# Editing a nanobody against a bacterial tyrosine recombinase domain protein

The starting design is a nanobody that sets all three CDR loops against a mostly helical surface of its target, a bacterial Tyr recombinase domain-containing protein. Every structure and outcome here comes from prediction, and no binding has been measured.

Target: MPKVDRNGQAAVLQVDDLDRVFAQLPQPHRLIFQIAYYTAARIGEVVQLQAEDVLKSHLVYRAQNTKTKRTREVAIAPPLRKLLDQAQLPRSGYLFPGRFGWHLTTRACDKALREAVDYLGIRGVSTHSFRRSLLTYLHFEKGHSLRTLQQITQHQDIGNLAKYLEVGKLEADEALRSAWE

Starting nanobody: DVQLVESGGGLVQAGGSLRLSCAASGFTFSRYSMYWGRQAPGKGREWVSGITGSGGVTAYASSVKGRFTISRDNAKNTLYLQMNNLKPEDTALYYCVKLGPGVFFLGGFVDGLGYWGQGTQVTVSS

Structure prediction before any mutation:
Amino acid sequence: MPKVDRNGQAAVLQVDDLDRVFAQLPQPHRLIFQIAYYTAARIGEVVQLQAEDVLKSHLVYRAQNTKTKRTREVAIAPPLRKLLDQAQLPRSGYLFPGRFGWHLTTRACDKALREAVDYLGIRGVSTHSFRRSLLTYLHFEKGHSLRTLQQITQHQDIGNLAKYLEVGKLEADEALRSAWE
Amino acid sequence: DVQLVESGGGLVQAGGSLRLSCAASGFTFSRYSMYWGRQAPGKGREWVSGITGSGGVTAYASSVKGRFTISRDNAKNTLYLQMNNLKPEDTALYYCVKLGPGVFFLGGFVDGLGYWGQGTQVTVSS
């Protein structure tokens, strides 16, 4: 079954595939990808999180660790709060320590994900699939507007977000047809 | 709209068996993990069991592992819970639950979240 879109972008994980991938991932990688999912973050941002970045109601992605060079505070969704509370995370330093006082590498995360999705037979999945999957869920199942999703992801251009979600003519046609039902 | 309708509860003697069913509608059943929860009188809602959309992964609370079996029939949009060797402490209102994605291994429910049926009463007499 095809898993790669025509633009070569990471596949969107359907809900069942998302749960199966999380079930297959070992800790700490499972939690890393769950945080990426619930915060629409890049894996490189998640692995750099430190204990002081986990606040009561928000996670803080520090400016020096983001592509945009702007600090991003993301609300902690209730399921994520429970996952974080259960995880017995370090009380200081990196949340996900690696070697030599450093954090886990993105290469290590990529490897863990590859092993899981290869075992499951799911193609086209990359670390970017989790961000796409959250946004697809929020837009298509929960009905949130592209403008709202733009605030979560801090995309500069709403057109890039629409392309990322594959919003197109079929959605527009359906909006017109369904308005009077 | 998501609708979850449980059935199959009743009164049973300790050591007995019951099979609960949940008829689901209003969403693509096969895409979602499904769960059983229960609430005994005076207690909070307790996570009992979960099953992924395809049925490939199941999970159980330690209190029911080995005695309860979760299953699903995606052609009939139905979730099941086979309960064997029932104990008085299994007495509760049992709920069929649909949650959002990504929480299969959470091991519990978050208050106020999810779609919950009306429940079916299971009463186990000693």

Residues are numbered sequentially along each chain, not by an antibody scheme. CDR1 and CDR2 hydrogen-bond to target D16, D19 and E141. In CDR3, P101 sits against target V15, Y37 and Y137, and the hydrophobic residues after it reach target A23, P78, P79, K82 and L83.

Each step edits the reference, the best design so far, and is compared with it. Edited residues always belong to the nanobody.

## 1. P101K

P101 rests on target V15, Y37 and Y137, and its backbone hydrogen-bonds to target Y38. What does lysine do here?

Predicted binding is far weaker, and no reliable pose emerges. A flexible, charged side chain probably suits this hydrophobic patch poorly, and the loop loses proline's rigidity.

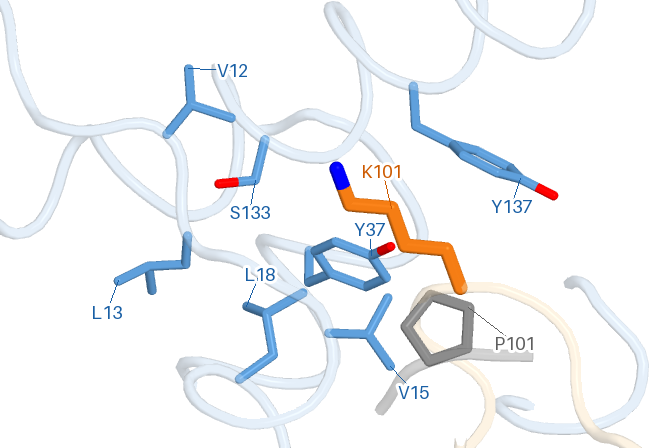
P101K near target V15, Y37 and Y137, with the old side chain gray, the new one orange and target residues blue. Only one of the repeated predictions is pictured each time, with dashes for its possible hydrogen bonds; the text goes by what most predictions agree on, which may be fewer bonds.

## 2. G53R

G53 in CDR2 makes a backbone hydrogen bond to target D16. How does arginine fare beside this acid?

It comes out far behind in the prediction, with its placement uncertain. Although the charges are complementary, the backbone may approach too closely to leave room for a side chain.

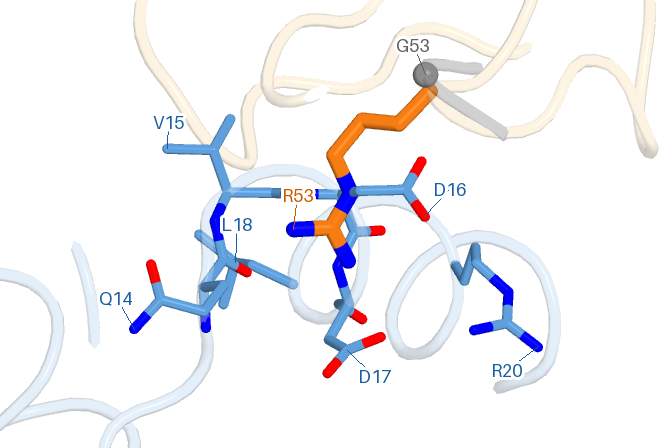
G53R, laid onto the earlier pose, near target D16, D17 and R20.

## 3. S54P+F104L+F105E

S54 hydrogen-bonds to target D16 through backbone and side chain, while F104 and F105 lie against target D19 and A23, respectively. What follows from replacing all three?

The set is predicted to destabilize the complex greatly, leaving no trustworthy contacts. Proline lacks serine's hydrogen-bond donors, and glutamate brings negative charge near target D19, but neither effect is isolated.

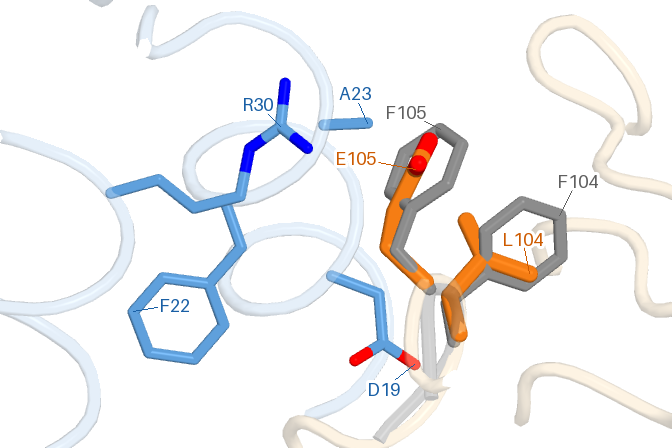
F104L and F105E near target D19, F22 and A23.

## 4. R31K+F105G

R31 in CDR1 shares a backbone-to-backbone hydrogen bond with target D16, and F105 touches target A23. What happens when both side chains shrink?

The variant is predicted to bind more tightly and becomes the reference. K31 forms a salt bridge with target E141, while G105 makes no lasting contact. Nanobody T52 and V57 now meet target R20, and nanobody F104 reaches target A23, although nanobody L106 loses its backbone bond to target Q86. The charge pair, the resettled loops or both could account for the gain.

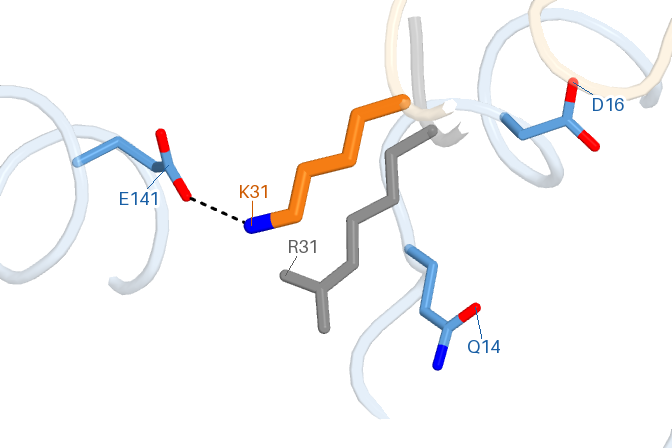
R31K near target Q14, D16 and E141.

## 5. G100K

G100 in CDR3 only grazes target Y137. What does a long side chain do there?

It is predicted to weaken binding sharply, and the nanobody's position becomes uncertain. Despite its sparse contact, glycine may allow a backbone shape that seats neighboring P101.

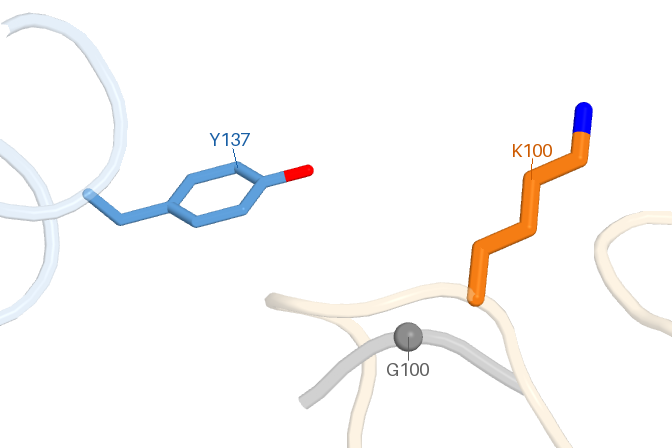
G100K beside target Y137.

## 6. G53P

The backbone of G53 still bonds to target D16. How does a compact, uncharged proline compare?

This variant is predicted to bind much more weakly, without a dependable pose. Proline restricts the backbone and removes its amide hydrogen, either of which could spoil the close approach to target D16.

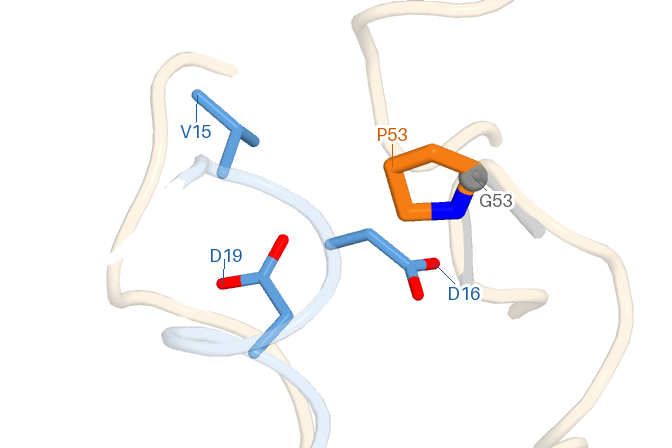
G53P near target V15, D16 and D19.

## 7. G108F

G108 in CDR3 brushes target Q86. What is the effect of adding an aromatic ring?

Predicted binding is much weaker, and no new contacts can be assigned. The old contact explains little, though the loop may need glycine's flexibility to turn here.

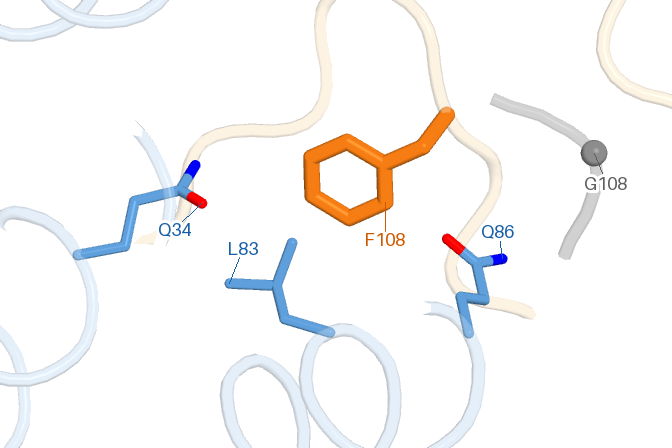
G108F, laid onto the earlier pose, near target Q34, L83 and Q86.

## 8. G53D

What if aspartate replaces G53, whose backbone bonds to target D16?

The edit is predicted to destabilize the complex severely, and the pose is unresolved. Charge repulsion may contribute, but since arginine and proline also fall behind, a need for glycine's size or backbone freedom is the simpler inference.

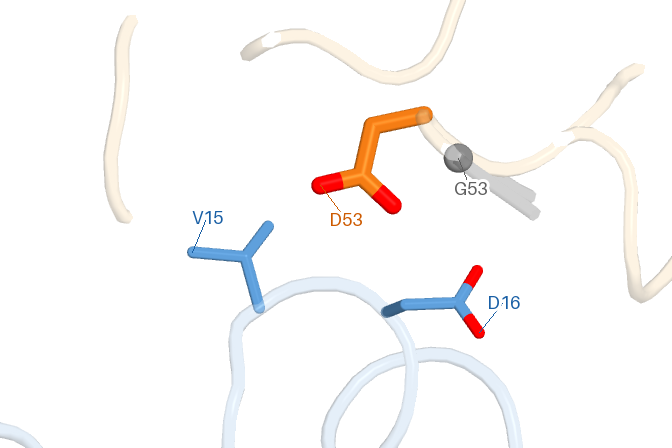
G53D near target V15 and D16.

## 9. K31R+G102F

K31 pairs with target E141, and the G102 backbone hydrogen-bonds to target D19 and Q34. What comes of restoring arginine and adding a ring?

The pair comes out far behind in the prediction, with no clear binding mode. Arginine is compatible with the starting pose, so suspicion falls on phenylalanine crowding the backbone bonds, though it is not tested alone.

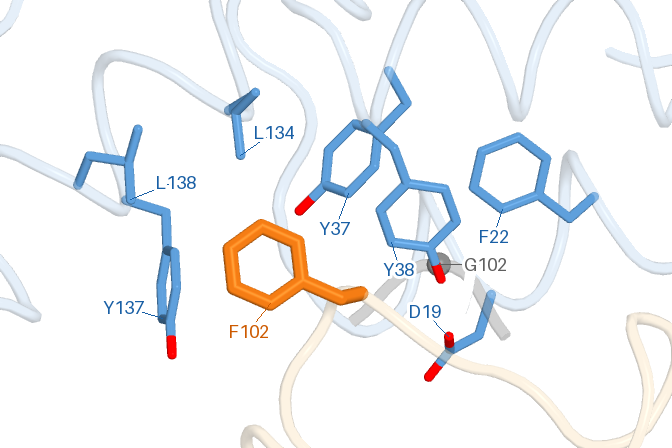
G102F near target D19, F22, Y37 and Y38.

## 10. Y32L+G105T+L113I

Y32 touches target V15 and hydrogen-bonds to target E141. G105 has no regular partner, and L113 lies against target P78, P79 and K82. How does this combination fare?

It is predicted to bind far more weakly and cannot be placed reliably. Losing tyrosine's hydroxyl could matter, as could branching close to the backbone at 105 and 113.

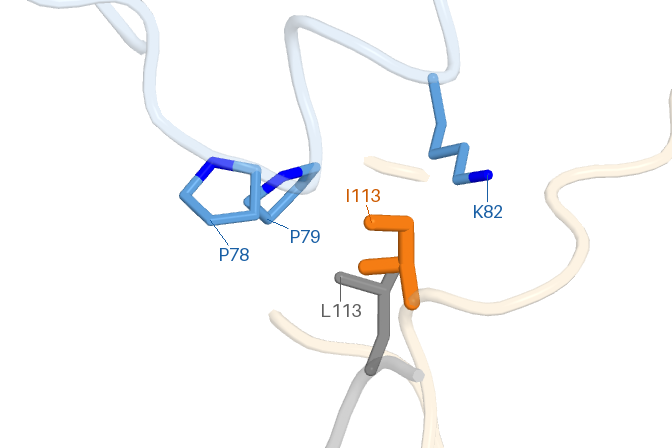
L113I near target P78, P79 and K82.

## 11. G102L+F109N+L113M

G102 bonds to target D19 and Q34, F109 skims target K82 and Q86, and L113 covers target P78, P79 and K82. What do these replacements do?

Together they are predicted to weaken binding greatly, leaving the interface undefined. As in step 9, bulk at 102 is a plausible cause, but the other edits may share responsibility.

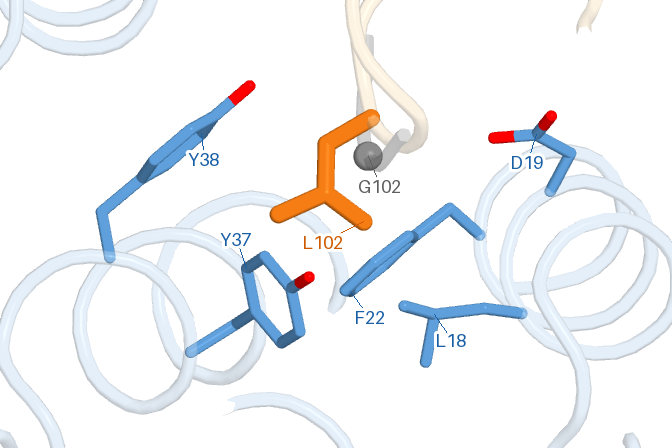
G102L near target L18, D19, F22 and Y38.

## 12. G53M+F104Y+L106V

G53 bonds to target D16, F104 rests on target D19 and A23, and L106 meets target K82, L83 and Q86. Where does this variant land?

It falls far behind in the prediction and lacks a credible pose. Given the earlier single edits at 53, losing glycine may be enough, so little can be concluded about the other two.

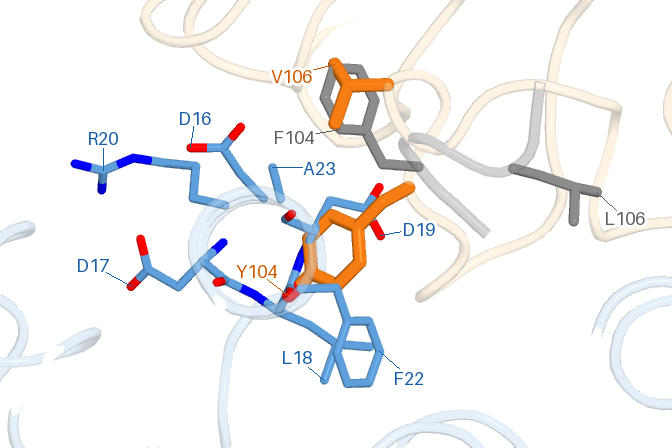
F104Y and L106V, laid onto the earlier pose, with target D19, R20, F22 and A23.

## 13. V57M

V57 in CDR2 leans on target R20. What does a longer, unbranched side chain change?

Methionine is predicted to strengthen binding, and the edit joins the reference. M57 keeps the contact with target R20 and extends to target A23, probably covering more nonpolar surface along that helix. This apparently outweighs the packing lost between nanobody V103 and target P79, and between nanobody L106 and target Q86.

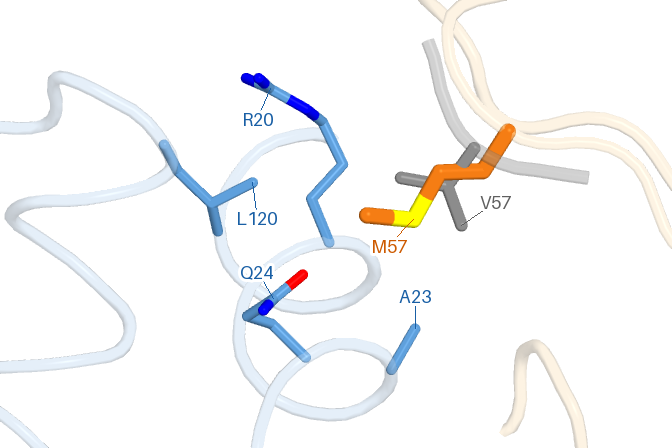
V57M near target R20, A23, Q24 and L120.

## 14. T52Y+P101L+F109Y

T52 touches target R20, P101 sits among target V15, Y37 and Y137, and F109 just reaches target K82. What happens when all three grow?

Predicted binding is far weaker, with no settled pose. Leucine keeps 101 hydrophobic, so proline's shape may be what is missed, although either tyrosine could also interfere.

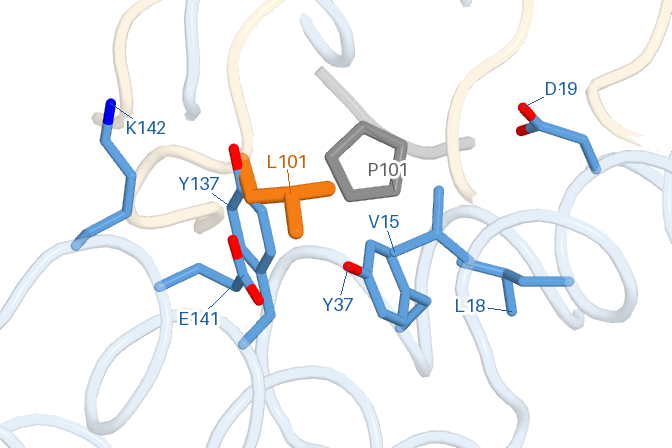
P101L, laid onto the earlier pose, near target V15, Y37 and Y137.

## 15. K31L+G105Q+L106N

In the current reference, K31 shows a backbone bond to target D16 rather than the salt bridge. G105 has no consistent contact, and L106 lies on target K82 and L83. What results from making 31 nonpolar and the others polar?

The set is predicted to stabilize the complex and becomes the reference. L31 keeps the backbone bond, Q105 lightly touches target L83 and Q86, and N106 has no stable partner. Nanobody D111 gains a backbone hydrogen bond to target K82. Polar residues may suit a partly exposed stretch of CDR3 and let it resettle, but no single edit can take the credit.

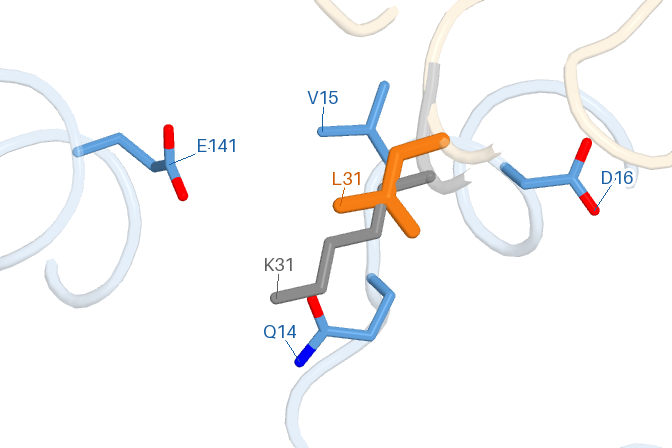
K31L near target Q14, V15, D16 and E141.

## 16. G53A+F104D+L113I

G53 bonds to target D16, F104 covers target D19 and A23, and L113 meets target P78, P79 and K82. How do alanine, aspartate and isoleucine compare?

The variant is predicted to bind much more weakly, and its contacts are uncertain. Even a methyl group may crowd position 53, and aspartate could repel target D19. The contribution of L113I cannot be separated.

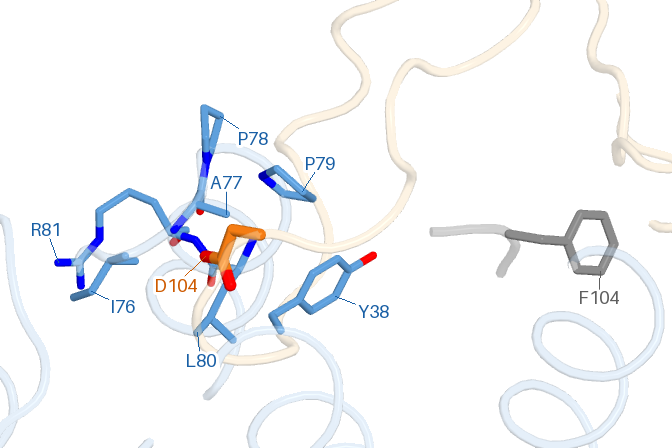
F104D, laid onto the earlier pose, with target Y38, P78 and P79.

## 17. L31W+P101Y+F104N

L31 bonds through its backbone to target D16, P101 contacts target V15, Y37, Y38 and Y137, and F104 lies over target D19 and A23. What follows from adding two aromatics and removing another?

Predicted binding is much weaker, no convincing pose appears, and the reference stands. Tyrosine may be too large for proline's site, and asparagine offers less packing surface than phenylalanine. Tryptophan's role is unclear.

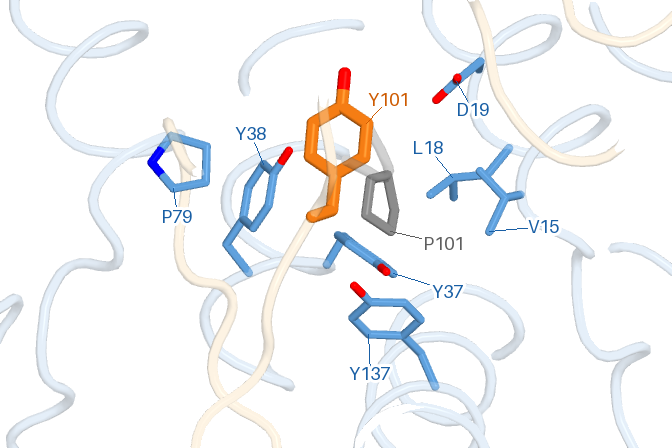
P101Y, laid onto the earlier pose, near target V15, Y37, Y38 and Y137.

## The resulting design

The best design comes from step 15 and is predicted to bind far more tightly than the start, with a confidently modelled interface. Its net edits are R31L+V57M+F105Q+L106N.

Final nanobody: DVQLVESGGGLVQAGGSLRLSCAASGFTFSLYSMYWGRQAPGKGREWVSGITGSGGMTAYASSVKGRFTISRDNAKNTLYLQMNNLKPEDTALYYCVKLGPGVFQNGGFVDGLGYWGQGTQVTVSS

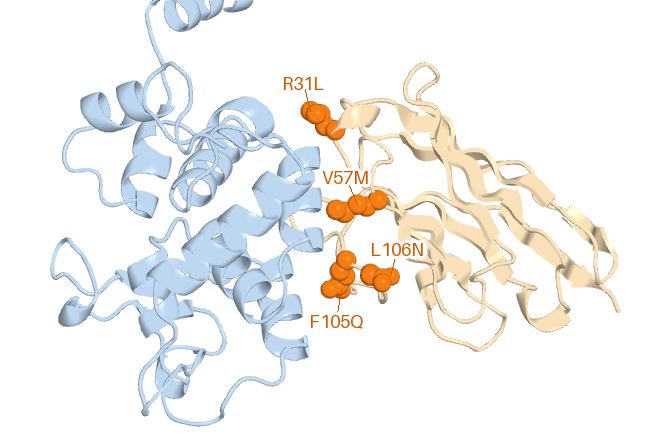
The final complex, with the target pale blue, the nanobody pale orange and side chains that differ from the start as orange spheres.

## What this target wants

The predictions favor a close backbone approach to the helix bearing target D16 and D19. On the nanobody, that means glycine at 53 and probably at 102, with S33 and S54 supplying small hydrogen-bonding side chains. They also favor proline at 101, against target V15, Y37 and Y137, and glycine at 100 and 108, perhaps for loop shape.

Nonpolar packing surrounds this core. Methionine at 57, the only gain traced to a single edit, spans target R20 and A23. Aromatic Y32 and F104 and aliphatic L113 also carry the nanobody's interface, though their replacements are tested only in combinations. Positions 31, 105 and 106 are more permissive: 31 needs no charge, and the other two can be polar.

The changes to avoid, by these predictions, are adding side chains at those glycines, replacing P101 and, less certainly, placing acids beside target D16 and D19.